Sequence variants of a nanobody modelled against enamine deaminase RidA

The target was the enamine deaminase RidA from an unclassified Arthrobacter.

Target sequence: MKRKLEAATVGPFSAGIISDGICYLSAQGGLDPMTGDVVPGGIRAETRQAMENIAAILASGGMTLDDVLTVTCYLTDISEWPAMNEEYASHFGADQILPARTAVAVAALPLNLRIEIAATARAPR

Starting nanobody, numbered sequentially along the chain: QVQLQESGGGLVQAGGSLRLSCAASGSTSGIRFMGWYRQAPGKQREFVAISWGGAGLFAGSVKGRFTISRDNAKNTVYLQMNSLEPEDTAVYYCNVSTYTDMYWGQGTQVTVSA

Folding the sequences together gives this model.
Amino acid sequence: MKRKLEAATVGPFSAGIISDGICYLSAQGGLDPMTGDVVPGGIRAETRQAMENIAAILASGGMTLDDVLTVTCYLTDISEWPAMNEEYASHFGADQILPARTAVAVAALPLNLRIEIAATARAPR
Amino acid sequence: QVQLQESGGGLVQAGGSLRLSCAASGSTSGIRFMGWYRQAPGKQREFVAISWGGAGLFAGSVKGRFTISRDNAKNTVYLQMNSLEPEDTAVYYCNVSTYTDMYWGQGTQVTVSA
């Protein structure tokens, strides 16, 4: 059965949807969870905050980053990919099986974000 | 292994307030998120709130009424529950997690009477 994560959102979407043992997360950007503003510091800061926001939403559903299966990184400037990649990698341990990943450039993101990250994860049965 | 001890539950009339606390002990160095779930009779356990790095994330049903805070020196998380309603009646469970593991408390009963 389809069910939503109970974490509150501010838009017309769920934080995540669980069906058939898979959690489909709404994409997260580098938004400060206390203020809703884009964090300062450029692509590294936005990537760090997006990964932290994903981890928090997963935790609200009883999941961790170790449960992530797929990741899609949407960048507005592909030249920032190496800096994004270094920050992204720091959120995983050396022995973790890493998620499958796609990284692509897009024309724009909401709120002039530099990055949004979408993910799927295995969910509690 | 992380051990969790909840306290602060009890009986309160509708509109009242309670403050829950949960202290973590044991292997606490990897804890990133601390928070609360609840389970009402006959229902599944549901997310209430979590805290990390000064931030909080809340279930829609409690946002604006509940707040969450941490004392990292004591490895303790607090849930301030205001404007309590009978629907908030449940066993409240402390939860902590790392990026890879989750740990649960034994629960503390909160009962809100009309």

All structures and binding outcomes were predictions drawn from modelled interfaces, and none was measured.

The first variant combined F33V, L57A and A59P, and the prediction amounted to a large setback. In the starting binder, Phe33 of CDR1 lay against the target's helical residues Ala55, Ala56 and Ala59. In CDR2, Leu57 touched target Ala7 and Ile57, and the binder's Ala59 touched target Glu6. The variant could not be placed reliably on the target. Shrinking two hydrophobic side chains may have contributed, but no single edit could be blamed.

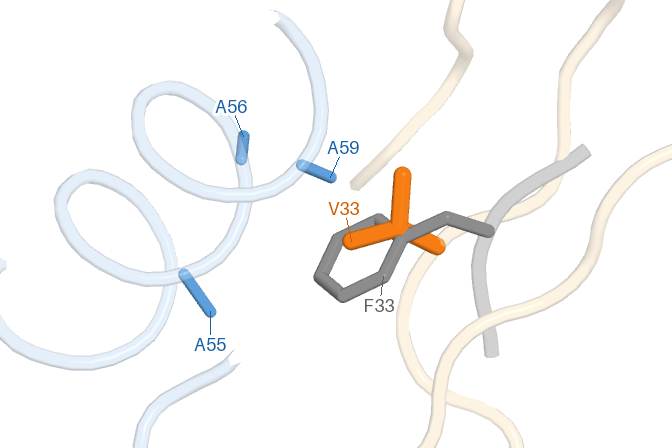
F33V beside target Ala55, Ala56 and Ala59, with the old side chain in gray, the new one in orange and target residues in blue. In every panel, a dashed line is a polar contact in that particular model; the description keeps to bonds found in a majority of the models.

Variant A55G was predicted to be strongly affinity-lowering. The binder's Ala55, in CDR2, had rested on Pro33 and Met34 of a target loop, and with glycine no dependable complex emerged. Removing the methyl group, or loosening the backbone, may have been costly in this sequence context.

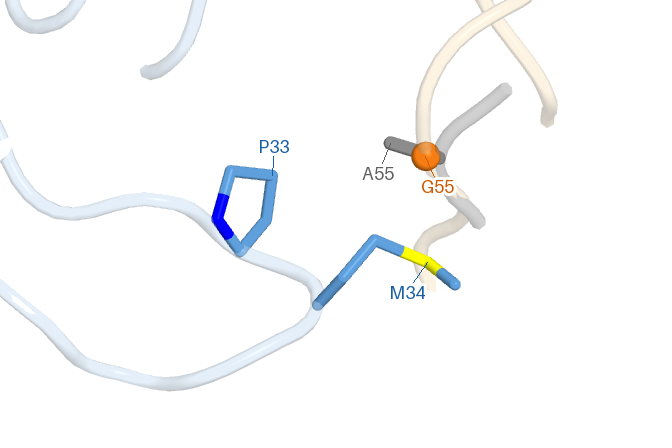
A55G beside target Pro33 and Met34.

Engineered into the parent sequence, I50Y greatly loosened predicted binding. Ile50 of CDR2 had packed against target Ala56 and Ala59, whereas the variant had no well-defined binding position. A larger aromatic ring may have been hard to fit between the helix and the existing binder side chains.

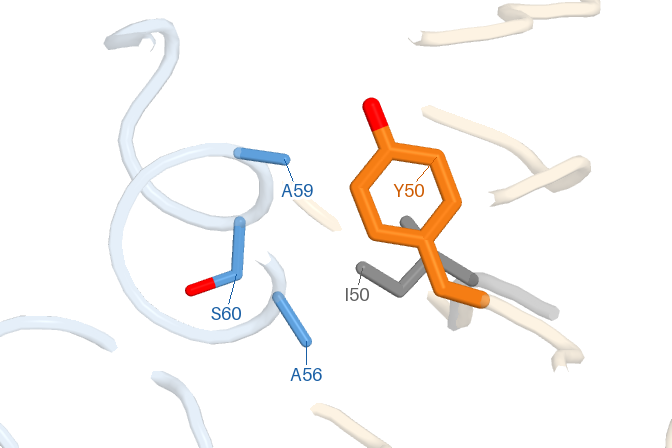
I50Y beside target Ala56, Ala59 and Ser60.

The binder bearing G56T far outperformed the parent sequence in the prediction. Neither glycine nor threonine at this CDR2 position made a persistent target contact. Elsewhere, binder Trp52 gained packing against target Glu52, Tyr99 against target His91, and the Thr100 backbone formed a hydrogen bond to target Thr64. Binder Phe47, Ala55 and Leu57 lost contacts with target Ala7, Met34 and Ile57, respectively. The benefit was presumably indirect, perhaps because branched threonine restricted the shape of the loop. G56T was carried forward.

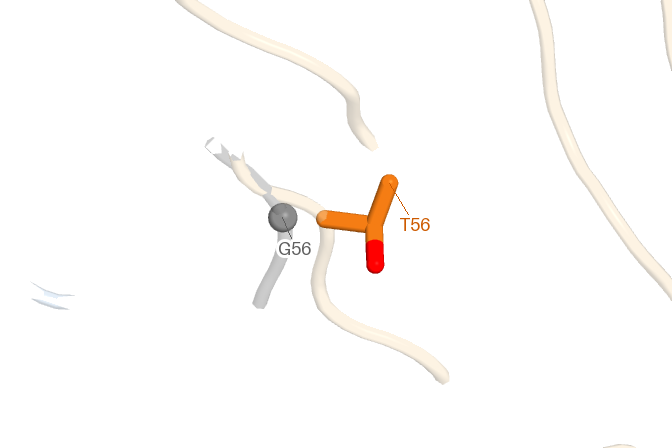
G56T, with no target residue near enough to be drawn.

Under F33R, F58Y and Y99P together, predicted binding was much worse. Binder Tyr99, in CDR3, had hydrogen-bonded to target Glu52, paired backbones with Leu65, and packed against both as well as the target's Ala55 and His91. Proline has neither an aromatic ring nor a backbone NH. The binder shifted, with Pro99 meeting target Ile97 and Arg122, and Arg33 forming a salt bridge with target Asp67 in place of the helix packing. Binder Tyr58 made no lasting contact, and framework Tyr37 lost its bond to the target Ser60 backbone. The three effects could not be separated.

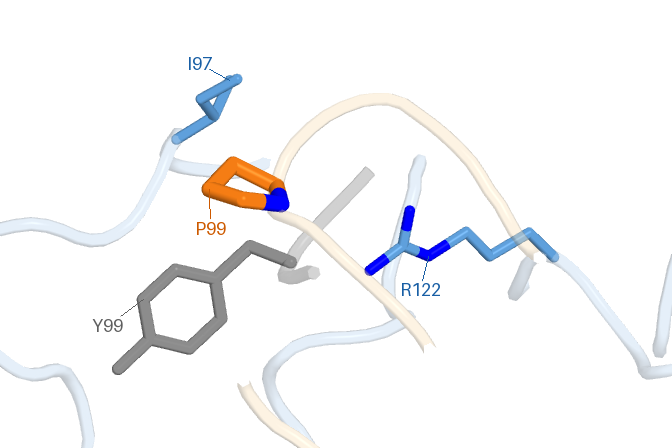
Y99P beside target Ile97 and Arg122, with the earlier binder superimposed on the new pose.

After I50Y was introduced on the G56T background, computed affinity was far lower. Binder Ile50 had touched target Ala56, and the tyrosine variant again gave no trustworthy complex.

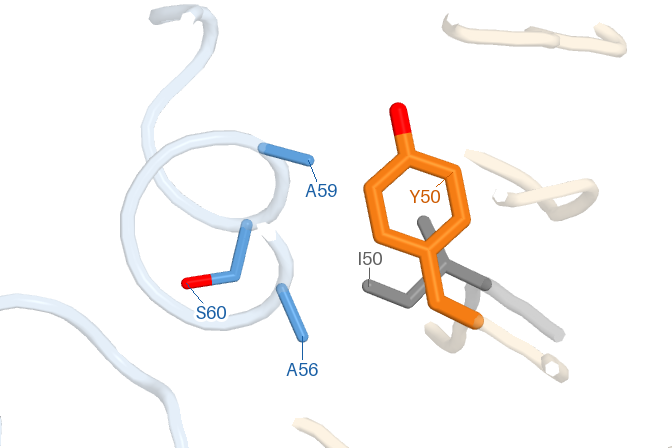
I50Y with target Ala56, Ala59 and Ser60.

For W52Y, the prediction was a setback. Tyrosine at this CDR2 position packed against target Pro33, Glu52 and Ala56, just as tryptophan had, so the contacts did not explain the loss.

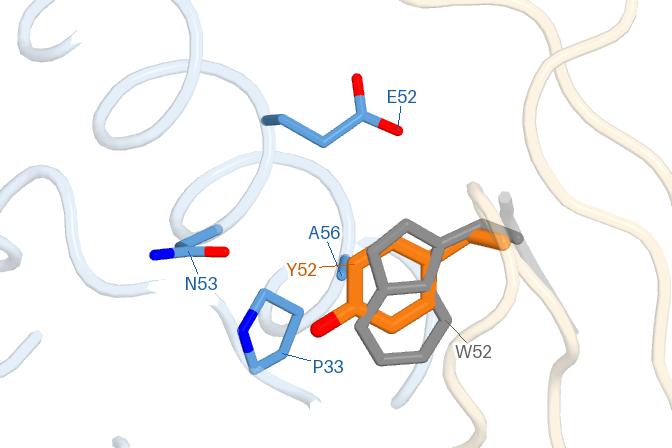
W52Y beside target Pro33, Glu52, Asn53 and Ala56.

Variant T100H was classed as affinity-enhancing in the prediction. Thr100 of CDR3 had touched target Gln96 and bonded through its backbone to target Thr64. Histidine instead hydrogen-bonded to target Asp66 and the His91 backbone, and packed against Asp66 and Phe92. Its longer, polar ring probably suited this site by offering both hydrogen bonding and a flat packing surface. T100H joined G56T in the parent sequence.

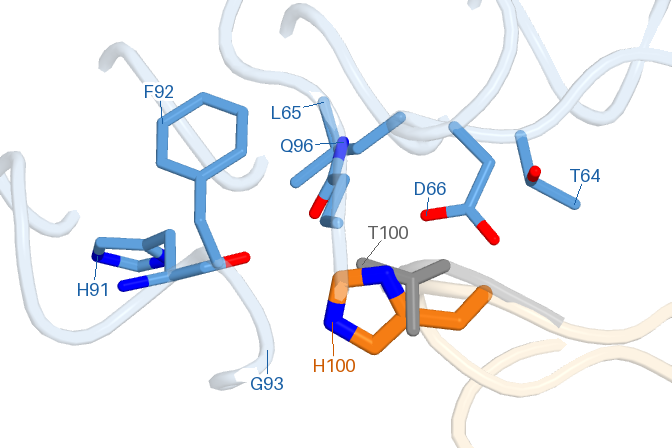
T100H among target residues including Thr64, Asp66, His91, Phe92 and Gln96.

Placed in this updated parent sequence, I50Y sharply weakened modelled binding. Binder Ile50 had contacted target Ala56 and Ser60, while tyrosine lay on target Ala59 and Ser60. Framework Phe47 moved from target Glu6 to Ala7, and binder Phe58 gained a backbone hydrogen bond with target Ala8. These modest rearrangements did not account for so large a loss.

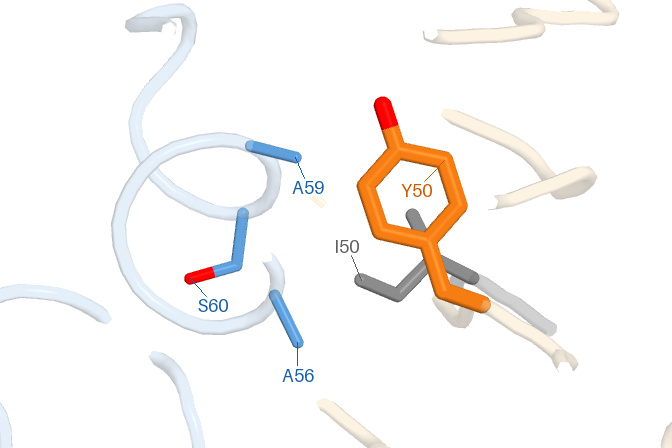
I50Y near target Ala56, Ala59 and Ser60.

The binder bearing A55G was predicted to fall far short of the same parent sequence. Alanine had packed on target Pro33, whereas glycine only grazed Pro33 and Met34. Binder Leu57 moved from target Ala7 to Ala56 and Ile57, and in CDR3, His100 lost its hydrogen bond to target Asp66 and Met102 its contact with target Thr64. The edit appeared to disturb the interface well beyond its own site.

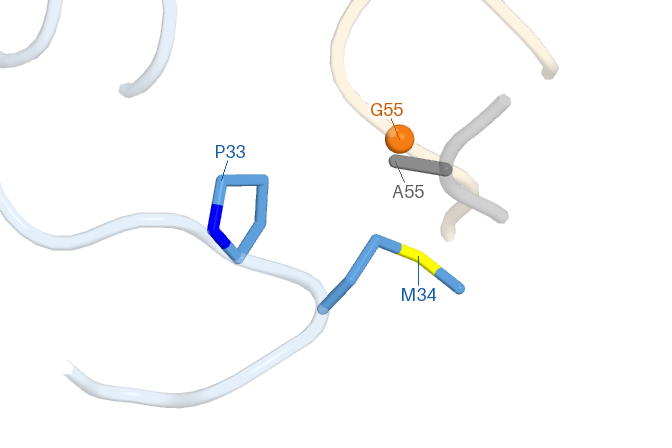
A55G near target Pro33 and Met34.

Under F33Q, expected binding was much worse. The binder's phenyl ring had covered target Ala55, Ala56 and Ala59, and with glutamine no convincing arrangement was found. A flexible, polar amide was probably a poor partner for this patch of methyl groups.

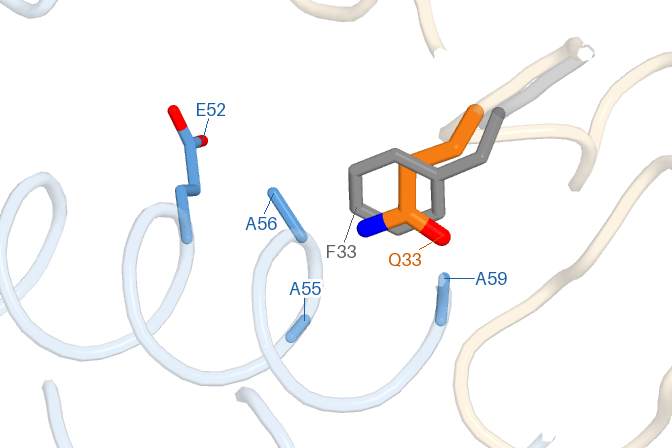
F33Q beside target Glu52, Ala55, Ala56 and Ala59.

After F58M, predicted affinity was about the same. Phe58 of CDR2 had only brushed target Glu6, Ala7 and Ala8, and methionine only brushed Glu6, suggesting that this side chain contributed little. Phenylalanine was retained.

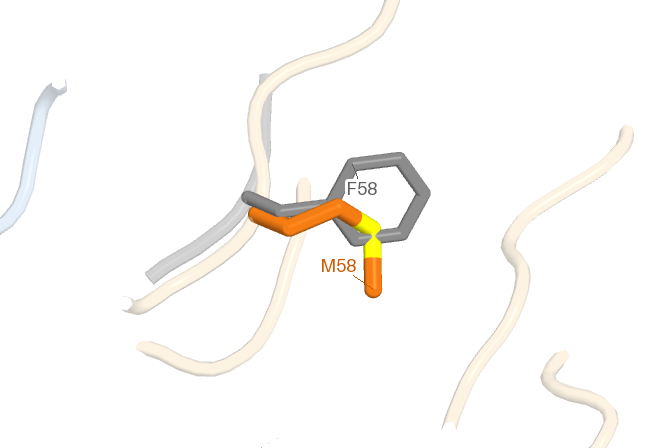
F58M, with no target residue close enough to appear.

Taken together, I50Y, L57F and N95L were a large predicted setback. Binder Ile50 had packed on target Ala56 and Ser60, Leu57 on target Ala7, and Asn95 of CDR3 had made marginal contact with target Ala59. The variant's placement was uncertain. Two new aromatic rings may have crowded the interface, although the individual contributions were unresolved.

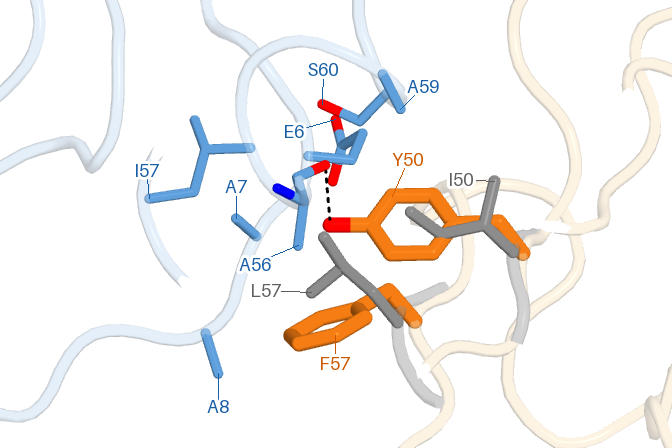
I50Y and L57F with target Glu6 to Ala8, Ala56, Ile57, Ala59 and Ser60.

The variant combining I50Y, W52Y and A55G was predicted to be affinity-enhancing. Binder Tyr50 packed on target Ala59 and Ser60 and hydrogen-bonded to the backbone of that alanine, which an isoleucine side chain cannot do. Tyr52 kept the tryptophan's packing partners and added a hydrogen bond to target Asn53, while Gly55 only skimmed the target loop. Binder Phe33 gained contact with target Glu52 and Tyr37 with target Ser60, Phe47 exchanged target Glu6 for Ala7, and Met102 lost target Thr64.

Each edit had been unfavorable alone in this same parent sequence, so their effects depended on one another. Possibly the smaller residues at binder positions 52 and 55 let CDR2 settle so that both tyrosine hydroxyls found partners. All three edits were carried forward.

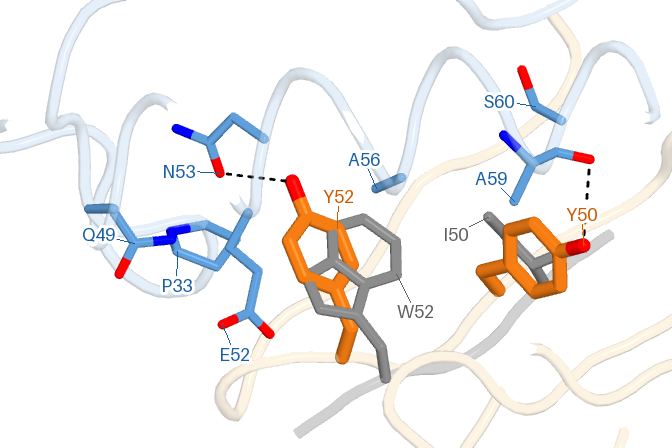
W52Y and I50Y among target residues including Pro33, Glu52, Asn53, Ala56, Ala59 and Ser60.

Engineered into the new parent sequence, Y50I, G54S and G55Y greatly loosened predicted binding. Binder Ile50 touched target Ala56 but gave up the hydrogen bond to the helix, and Ser54 held no stable contact. Tyr55 packed on target Asp32, Pro33, Met34 and Gln49 and hydrogen-bonded to Gln49. However, binder Phe33, Tyr52 and Tyr99 lost packing with target Glu52, Pro33 and His91, respectively. The new contacts seemingly failed to offset those lost, though no edit was isolated.

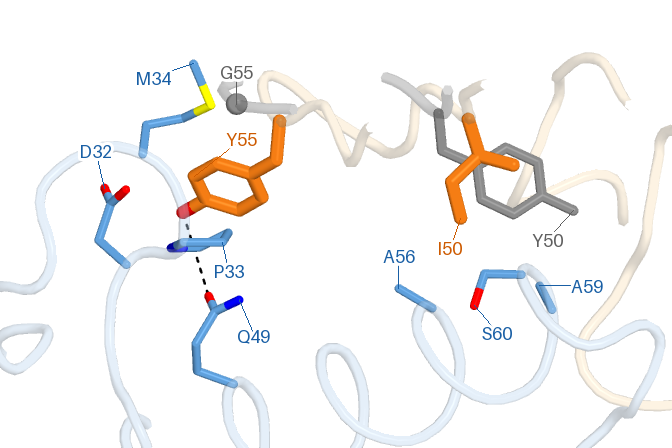
G55Y and Y50I with target Asp32 to Met34, Gln49, Ala56, Ala59 and Ser60.

The binder bearing G53D underperformed the parent sequence by a wide margin in the prediction. Gly53 of CDR2 had lightly touched target Asp32, Pro33, Met34 and Glu52, and the variant could not be positioned with confidence. Aspartate may have lacked room, or been repelled by the two acidic target residues.

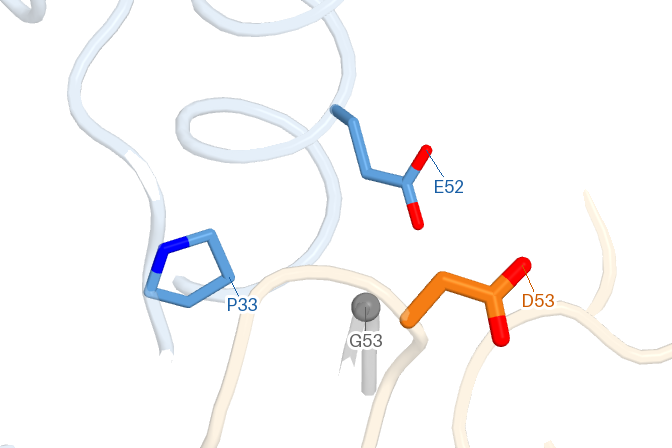
G53D beside target Pro33 and Glu52, with the variant superimposed on the earlier design's pose.

Under G54R, modelled binding was far worse. Gly54 of CDR2 had scarcely reached target Met34. Arginine formed a salt bridge with target Asp32, while binder Phe33 lost its packing against target Glu52. The charge pair may not have compensated for losing a backbone shape favored by glycine.

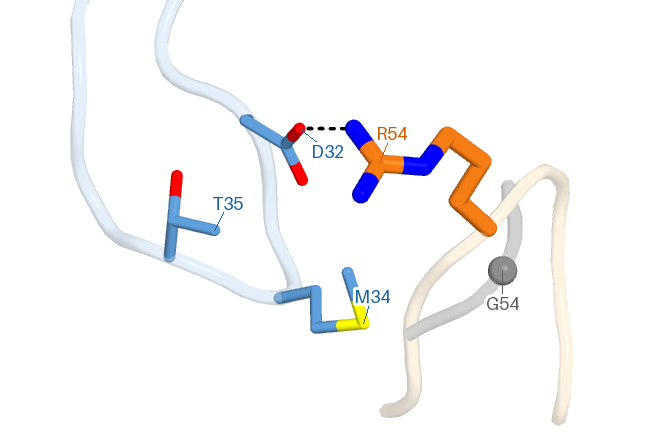
G54R beside target Asp32, Met34 and Thr35.

The best design overall carried I50Y, W52Y, A55G, G56T and T100H. It was predicted to bind far better than the starting nanobody, and its interface was modelled with confidence.

Final sequence: QVQLQESGGGLVQAGGSLRLSCAASGSTSGIRFMGWYRQAPGKQREFVAYSYGGGTLFAGSVKGRFTISRDNAKNTVYLQMNSLEPEDTAVYYCNVSTYHDMYWGQGTQVTVSA

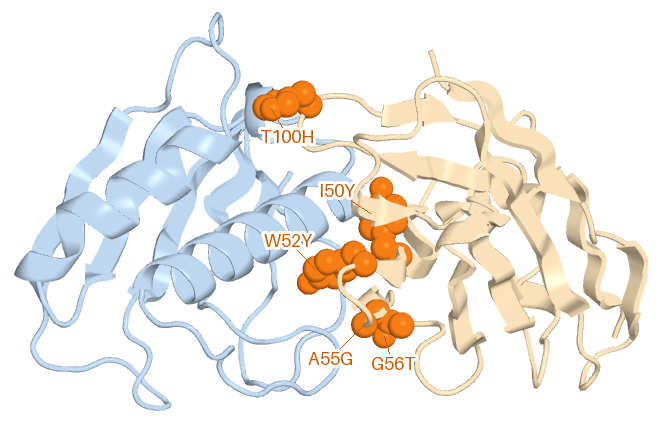
The whole final complex, with the target in pale blue, the binder in pale orange and side chains that differ from the start as orange spheres.

Overall, the predictions favored covering the target's alanine-rich helix with aromatic side chains. Binder Phe33 supplied a nonpolar ring, Tyr37 and Tyr50 hydrogen-bonded to the target backbone around Ala59, and Tyr52 reached target Asn53. In CDR3, they favored Tyr99 against target Glu52, Leu65 and His91, and a hydrogen-bonding histidine at position 100 facing target Asp66. Further support came from a salt bridge between binder Arg32 and target Glu52, hydrophobic packing by binder Phe47, Leu57 and Met102, and backbone bonds from binder Phe58 and Gly60 to target Ala8 and Glu6.

Within CDR2, the predictions favored threonine at position 56 and glycines at 53 and 54, and tolerated methionine at 58. They disfavored a polar residue at binder position 33, aspartate at 53 and arginine at 54, even where a new salt bridge formed. Binder Tyr50, Tyr52 and Gly55 were favored as a set and disfavored when introduced singly.